# Design review: a minibinder for Vibrio glucosamine-6-phosphate deaminase

Target, Vibrio glucosamine-6-phosphate deaminase: MTDTTNLSNEQLSLLGKALLSVQRLENSLYQSIRALCKQNSSSDTQAIENLTSEQFLKGTITELKPVIQQLYDVFGETLALSSAELNEFLYKRNLVSLSFWQVTTTSVKGNEKLANPTQFLQELIDQCDLWLTKVDHK

Starting binder: SRVEQAERELERAGERYEREVDAAIDLGQDVLENLPKMPSKEAQEAAEDRVIDAYEQAIKNYQNAEDDYQRVVDNS

Backbone model:
Amino acid sequence: MTDTTNLSNEQLSLLGKALLSVQRLENSLYQSIRALCKQNSSSDTQAIENLTSEQFLKGTITELKPVIQQLYDVFGETLALSSAELNEFLYKRNLVSLSFWQVTTTSVKGNEKLANPTQFLQELIDQCDLWLTKVDHK
Amino acid sequence: SRVEQAERELERAGERYEREVDAAIDLGQDVLENLPKMPSKEAQEAAEDRVIDAYEQAIKNYQNAEDDYQRVVDNS
Repeated sequence: MTDTTNLSNEQLSLLGKALLSVQRLENSLYQSIRALCKQNSSSDTQAIENLTSEQFLKGTITELKPVIQQLYDVFGETLALSSAELNEFLYKRNLVSLSFWQVTTTSVKGNEKLANPTQFLQELIDQCDLWLTKVDHK
Repeated sequence: SRVEQAERELERAGERYEREVDAAIDLGQDVLENLPKMPSKEAQEAAEDRVIDAYEQAIKNYQNAEDDYQRVVDNS
């Protein structure tokens, strides 16, 4: 019997669900950011106001860091997620969206591998659901 | 060498995976933006499943490429 995959069908379905959960949270976060800018427009919010949905959804942590710093400098902790929570989310999002094959595949060399990809994905889904509730109730 | 060629093919598979995930994100945006306009909960769920399937397929394609690479290495 030949095993042609490293991840089970359950793990593949879980990855797909995790990526969709991430995307739902990103959309709600982006709309929350737009609402804050609309209510508090000034010259100090120009970079945040120019941020597109595509840039937010597809941006790396490095690309987004200046905009995120400005967001919290201008509005403080008025966004439903703290700066620490948003940075944690962006880190995990980048892992599953951009680097997942690098951190799970034994044939690709790297400094770190996920010890339990199934648990990581399930915890991420649960975190996104919790964070989405916070963002949607703001 | 055969192994060196297989390493380059695996690298290209990683680049393709990144493009396939990027396309799945775009599909997800279309689906999520249109969910309120869909005629039923069943239609919404089917659309969400298409996004999930796109992500699943990208991972599966990469795993197949890794399996091919490992076969070359094991037979070298």

All structures and binding outcomes here came from computation rather than measurement.

## Step 1

The predicted outcome of G28S+Q70Y was a loss of binding. Binder G28, in helix 1, had only grazed target Q23, and binder Q70, in helix 2, target S107. The variant could not be placed reliably, leaving it unclear whether either larger side chain caused crowding. The start remained the running best.

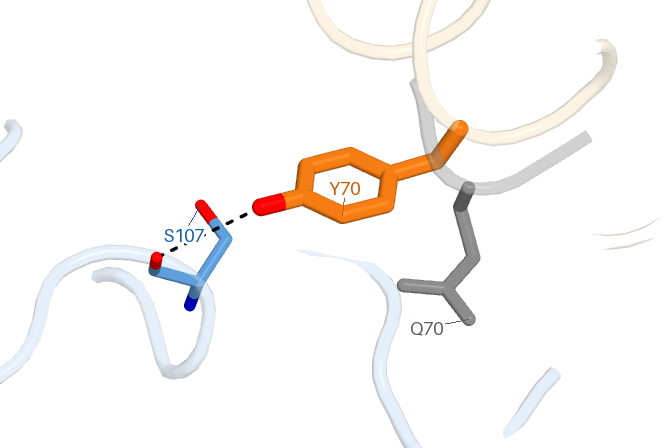
Q70Y near target S107, with the old side chain gray, the new one orange and target residues blue. Throughout, dashed lines are the polar contacts of just the one model drawn; the discussion ignores those that don't recur across predictions.

## Step 2

For D22E+E66R, the model indicated impaired binding. Binder position 22, in helix 1, stayed against target K58 but lost its salt bridge. Position 66, in helix 2, gave up contact with target T105 and a hydrogen bond to S107. Either lost polar link could have contributed.

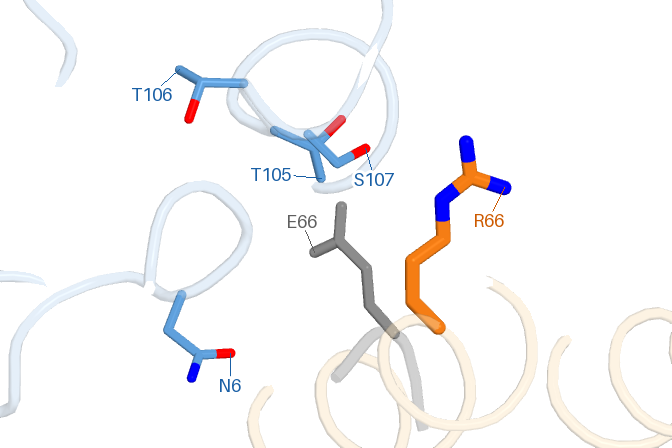
E66R with target N6, T105, T106 and S107.

## Step 3

Looking at L32I+Y55F, the computed verdict was unfavorable. In helix 1, binder I32 kept target Q23 and R24 but no longer reached L20. In helix 2, binder F55 still met target L19 but lacked the hydroxyl for hydrogen bonding to Q23.

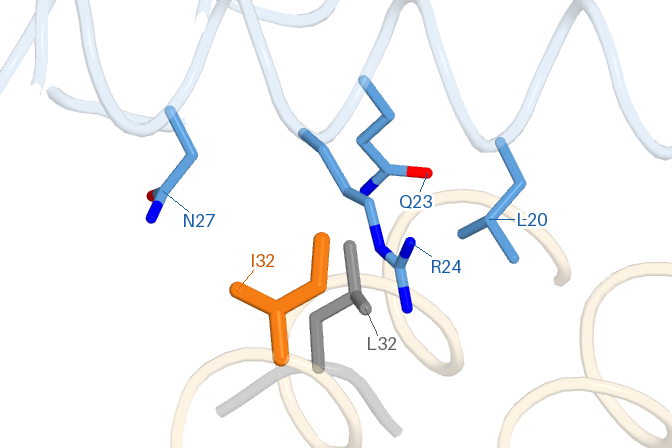
L32I with target L20, Q23, R24 and N27.

## Step 4

The L32Q+Y55V+Q63V variant was predicted to bind far worse, and had no dependable pose. It made binder position 32 polar, removed the ring and hydroxyl at 55, and shortened helix 2's Q63, which had rested on target L7. Poorer coverage of target L19 and L20 was a plausible cause.

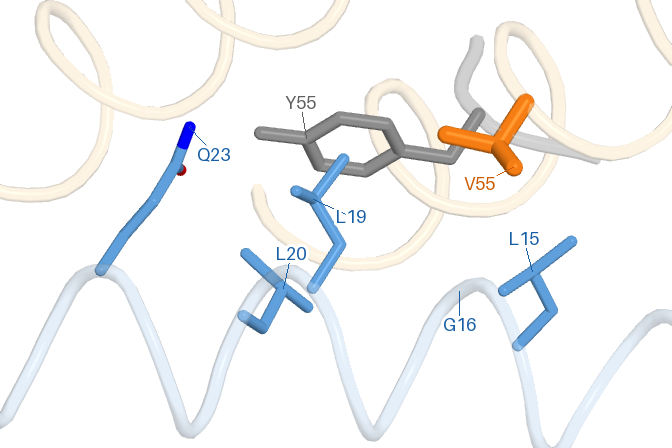
Y55V with target L15, G16, L19, L20 and Q23.

## Step 5

For E48Q+E56H+Q63A+E66N, the predicted call was far worse. Helix 2 lost three acidic side chains, including binder E48, the salt-bridge partner of target R24. All four original residues had touched the target, and without a trustworthy pose their roles could not be separated.

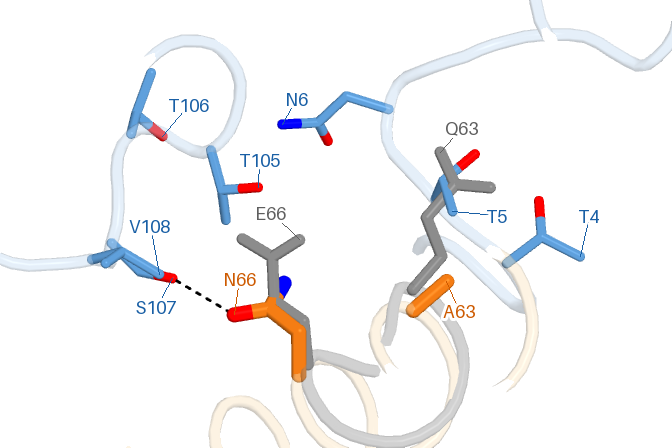
E66N+Q63A with target T4 to N6 and T105 to V108.

## Step 6

D26T+E56I+Y62F+Q63M amounted to a large upgrade in predicted binding and became the running best. In helix 2, binder M63 and the unchanged I59 joined F62 against target W101, while binder I56 lay on target L12. Helix 1's position 26 lost its salt bridge to target K58. Nonpolar packing around the tryptophan and leucine may have outweighed that, though no replacement was tested alone.

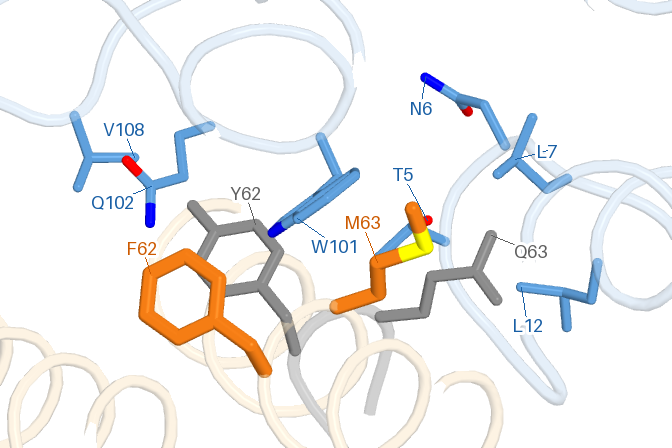
Q63M+Y62F with target residues including L7, L12, W101 and Q102.

## Step 7

The outcome of I56A+I59V+K60Q was no real change in predicted binding, so it was not carried forward. All three new helix 2 residues touched target L12. Binder V59 lost target W101, while binder I52 gained target S13. This stretch appeared to tolerate smaller side chains.

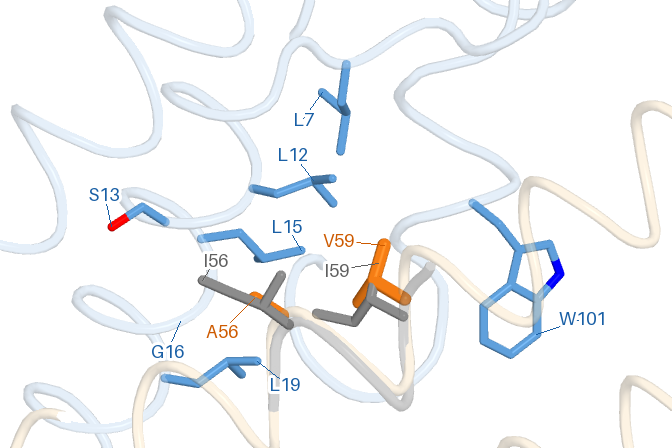
I59V+I56A with target residues including L12, L15 and W101.

## Step 8

For Y55F+D67E, the model indicated severely impaired binding and no reliable pose. Binder D67, in helix 2, had only brushed target T5. Removing the binder Y55 hydroxyl, which had bonded to target Q23, therefore seemed the likelier cause, though it was not isolated.

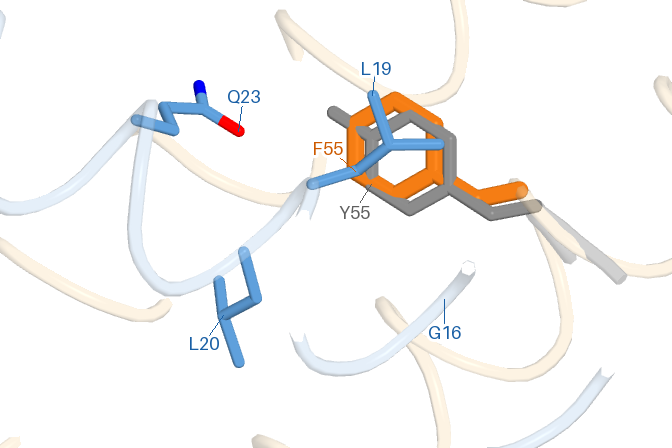
Y55F with target G16, L19, L20 and Q23.

## Step 9

Looking at I52A+K60Q+M63Q+D67A, the computed verdict was strongly unfavorable. Binder I52, in helix 2, had covered target G16, K17 and L20, whereas alanine reached only G16. The binder shifted, and its positions 59 and 63 left target W101. Glycine leaves a hollow on a helix surface, which probably suited the bulkier isoleucine.

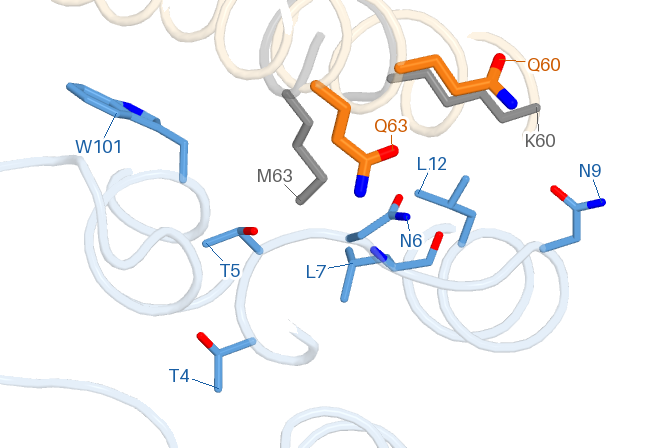
M63Q+K60Q with target residues including N6, L7, L12 and W101.

## Step 10

The Y17F+F62Y variant was predicted to bind far worse. Both binder rings left target W101: helix 1's F17 moved to target L98, and helix 2's Y62 only skimmed target Q102. Removing one hydroxyl and adding another apparently upset the aromatic packing.

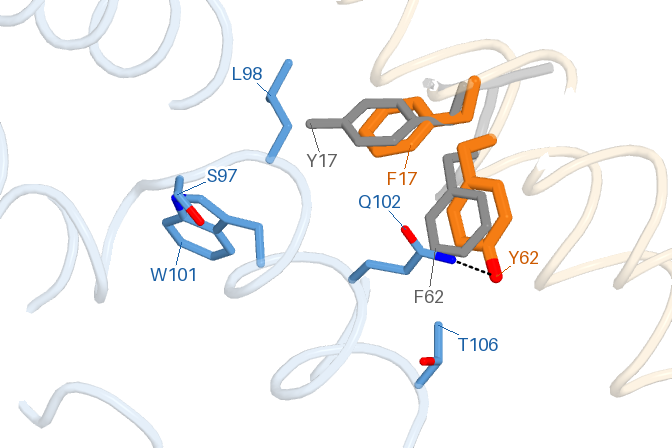
Y17F+F62Y with target residues including L98, W101 and Q102.

## Step 11

For M63H+R71S, the predicted call was far worse, with no settled pose. Binder R71, late in helix 2, had made no lasting contact, so suspicion fell on position 63. A rigid histidine ring may have fitted beside target W101 less readily than flexible methionine.

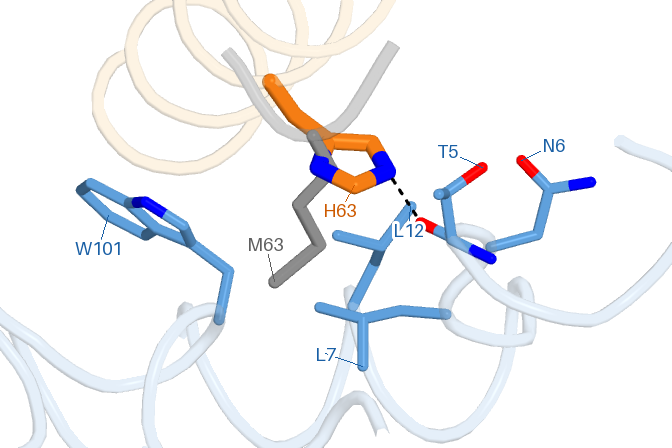
M63H with target T5, N6, L7, L12 and W101.

## Step 12

E42Q+I59A+M63Q+D67S, all in helix 2, amounted to a downgrade in predicted binding. Binder positions 59 and 63 both lost target W101, and a new hydrogen bond from binder Q63 to the target L7 backbone apparently did not compensate. Binder positions 42 and 67 made little or no contact throughout.

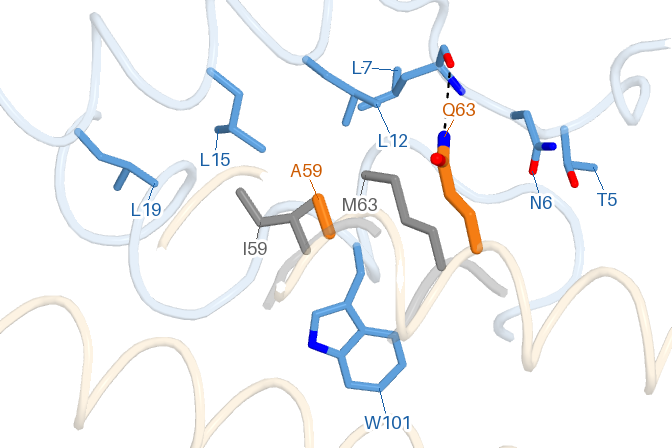
M63Q+I59A with target residues including N6, L7, L15 and W101.

## Step 13

The predicted outcome of Y17F+L32F+I56V was a large loss of binding. Each replaced position kept its partners, but binder Q29, in helix 1, lost its hydrogen bonds to target Q23 and N27. The bulkier binder F32, one turn away, may have disturbed them, although the other replacements could not be excluded.

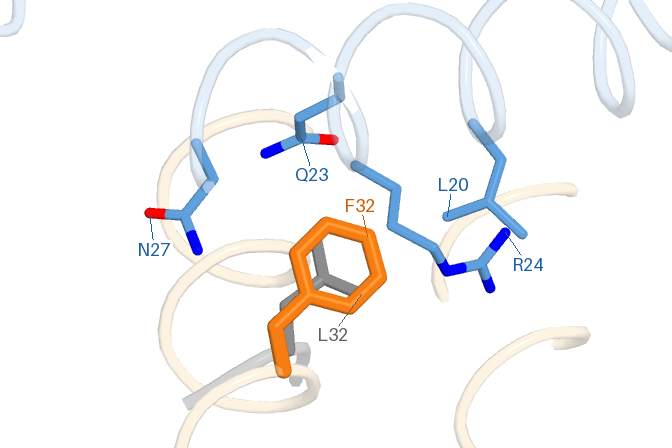
L32F with target L20, Q23, R24 and N27.

## Step 14

For I25Y+I56A+M63Q, the model indicated improved binding, making this the running best. In helix 1, binder Y25 kept the backbone hydrogen bond to target Q23 and laid its side chain against Q23 and L57. Binder Q63 traded target W101 for L7 and a hydrogen bond to N6, while binder K60 bonded to target N9. Binder A56 still reached target L12. Added ring surface and polar pairing plausibly shared the credit.

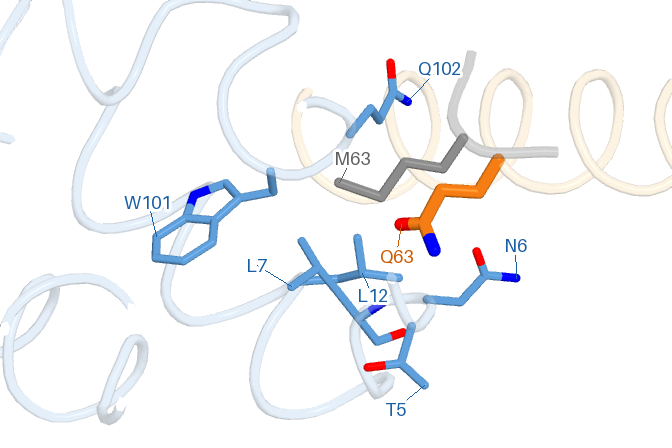
M63Q with target residues including N6, L7 and W101.

## Step 15

Looking at L32W+Y55Q+Q63T+Q70M, the computed verdict was unfavorable. Binder W32 added a hydrogen bond to the target L20 backbone, but the binder moved. Its positions 55 and 63 lost their bonds to target Q23 and N6, respectively, and its E48 lost the salt bridge to target R24. Binder M70 stayed unengaged.

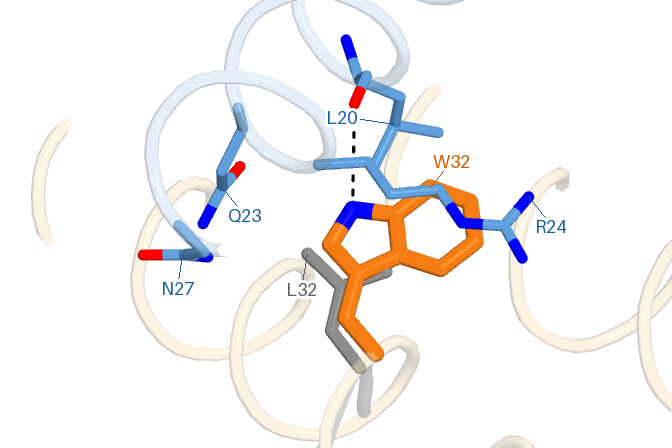
L32W with target L20, Q23, R24 and N27.

## Step 16

The D22A+I52K+F62Y+E66R variant was predicted to bind far worse. Binder K52 put a positive charge against target K17 and nonpolar L20, probably a poor match for both. Binder Y62 and R66 reached target W101, but the hydrogen bonds to target N6 and N9 disappeared.

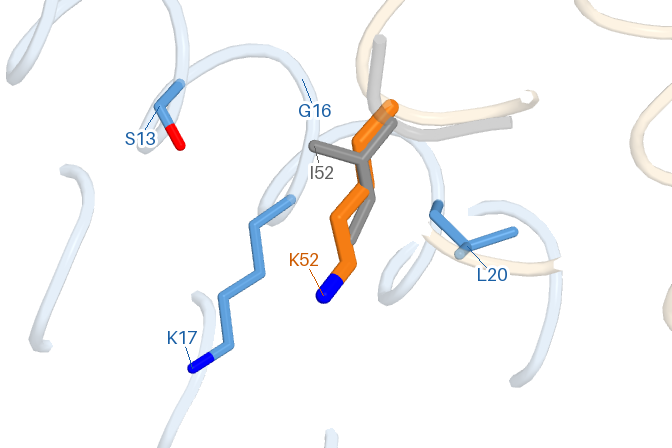
I52K with target S13, G16, K17 and L20.

## Step 17

For D22E+Q70V, the predicted call was no real difference, and the running best stood. The longer binder E22 formed a salt bridge with target K58, while binder V70 found no steady partner. Exposed charge pairs often gain little over contact with water, which may have applied here.

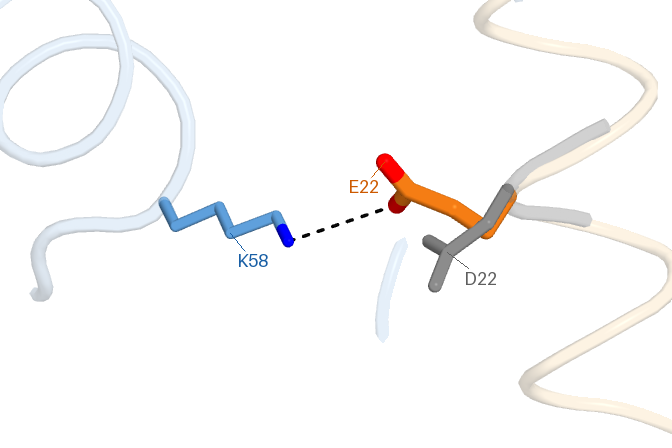
D22E with target K58.

## Step 18

I59A+E66R amounted to an upgrade in predicted binding and became the running best. Binder A59 exchanged target L12 and L15 for W101. Binder R66 lay along target W101 and T105 and hydrogen bonded to N6 and T105, while binder Q63 lost its own bond to N6. Arginine's long stem and polar tip plausibly suited this mixed surface. Both replacements had appeared in losing variants, so their value probably depended on their neighbors.

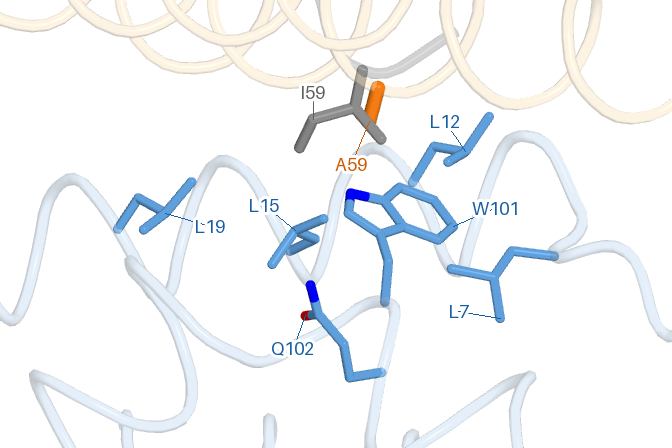
I59A with target residues including L12, L15 and W101.

## Step 19

The predicted outcome of Q29H+Y55F+Q63H+R66K was a large loss of binding. Binder H29 lost the hydrogen bonds to target Q23 and N27, binder F55 the one to Q23, and binder K66 those to target N6 and T105. Binder H63 preserved its contacts, but the pose moved and several links to target W101 went with it.

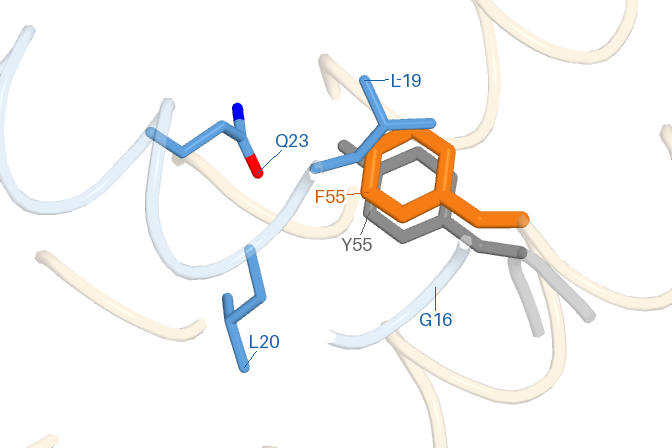
Y55F with target G16, L19, L20 and Q23.

## The overall best and what the target favored

The step 18 design was best overall, with predicted binding far better than the start and a confidently modelled interface. It carried I25Y+D26T+E56A+I59A+Y62F+E66R.

Final binder: SRVEQAERELERAGERYEREVDAAYTLGQDVLENLPKMPSKEAQEAAEDRVIDAYAQAAKNFQNARDDYQRVVDNS

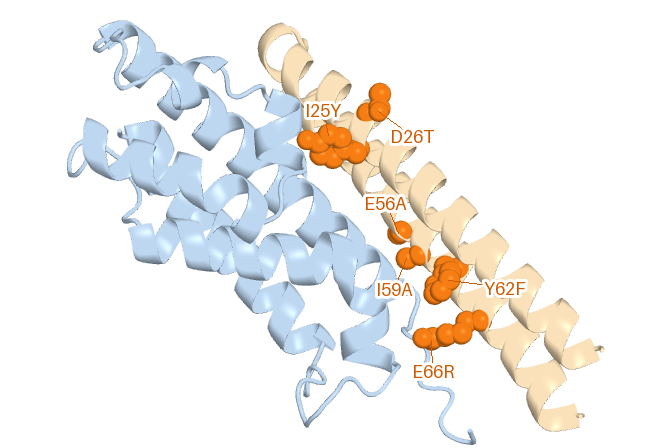
The final complex, with the target pale blue, the binder pale orange and side chains that differ from the start as orange spheres.

The predictions favored aliphatic side chains at binder L32, V51 and I52 around target L20. Beside them, they favored specific polar partners: binder Y55 and Q29 for target Q23, Q29 also for target N27, and acidic binder E48 for target R24. An aromatic binder Y25 extended this face to target L57.

Around target W101, the preferred arrangement combined binder rings Y17 and F62 with a small A59 and a long R66. Binder K60, Q63, R66 and D67 supplied hydrogen bonds to the target's N6 to N9 stretch, and alanine sufficed at binder position 56.

The predictions argued against replacing binder Y17, L32 or Y55, or shrinking or charging I52, and showed little reward for salt bridges to target K58. Because every step combined replacements, these preferences for individual positions remained inferences.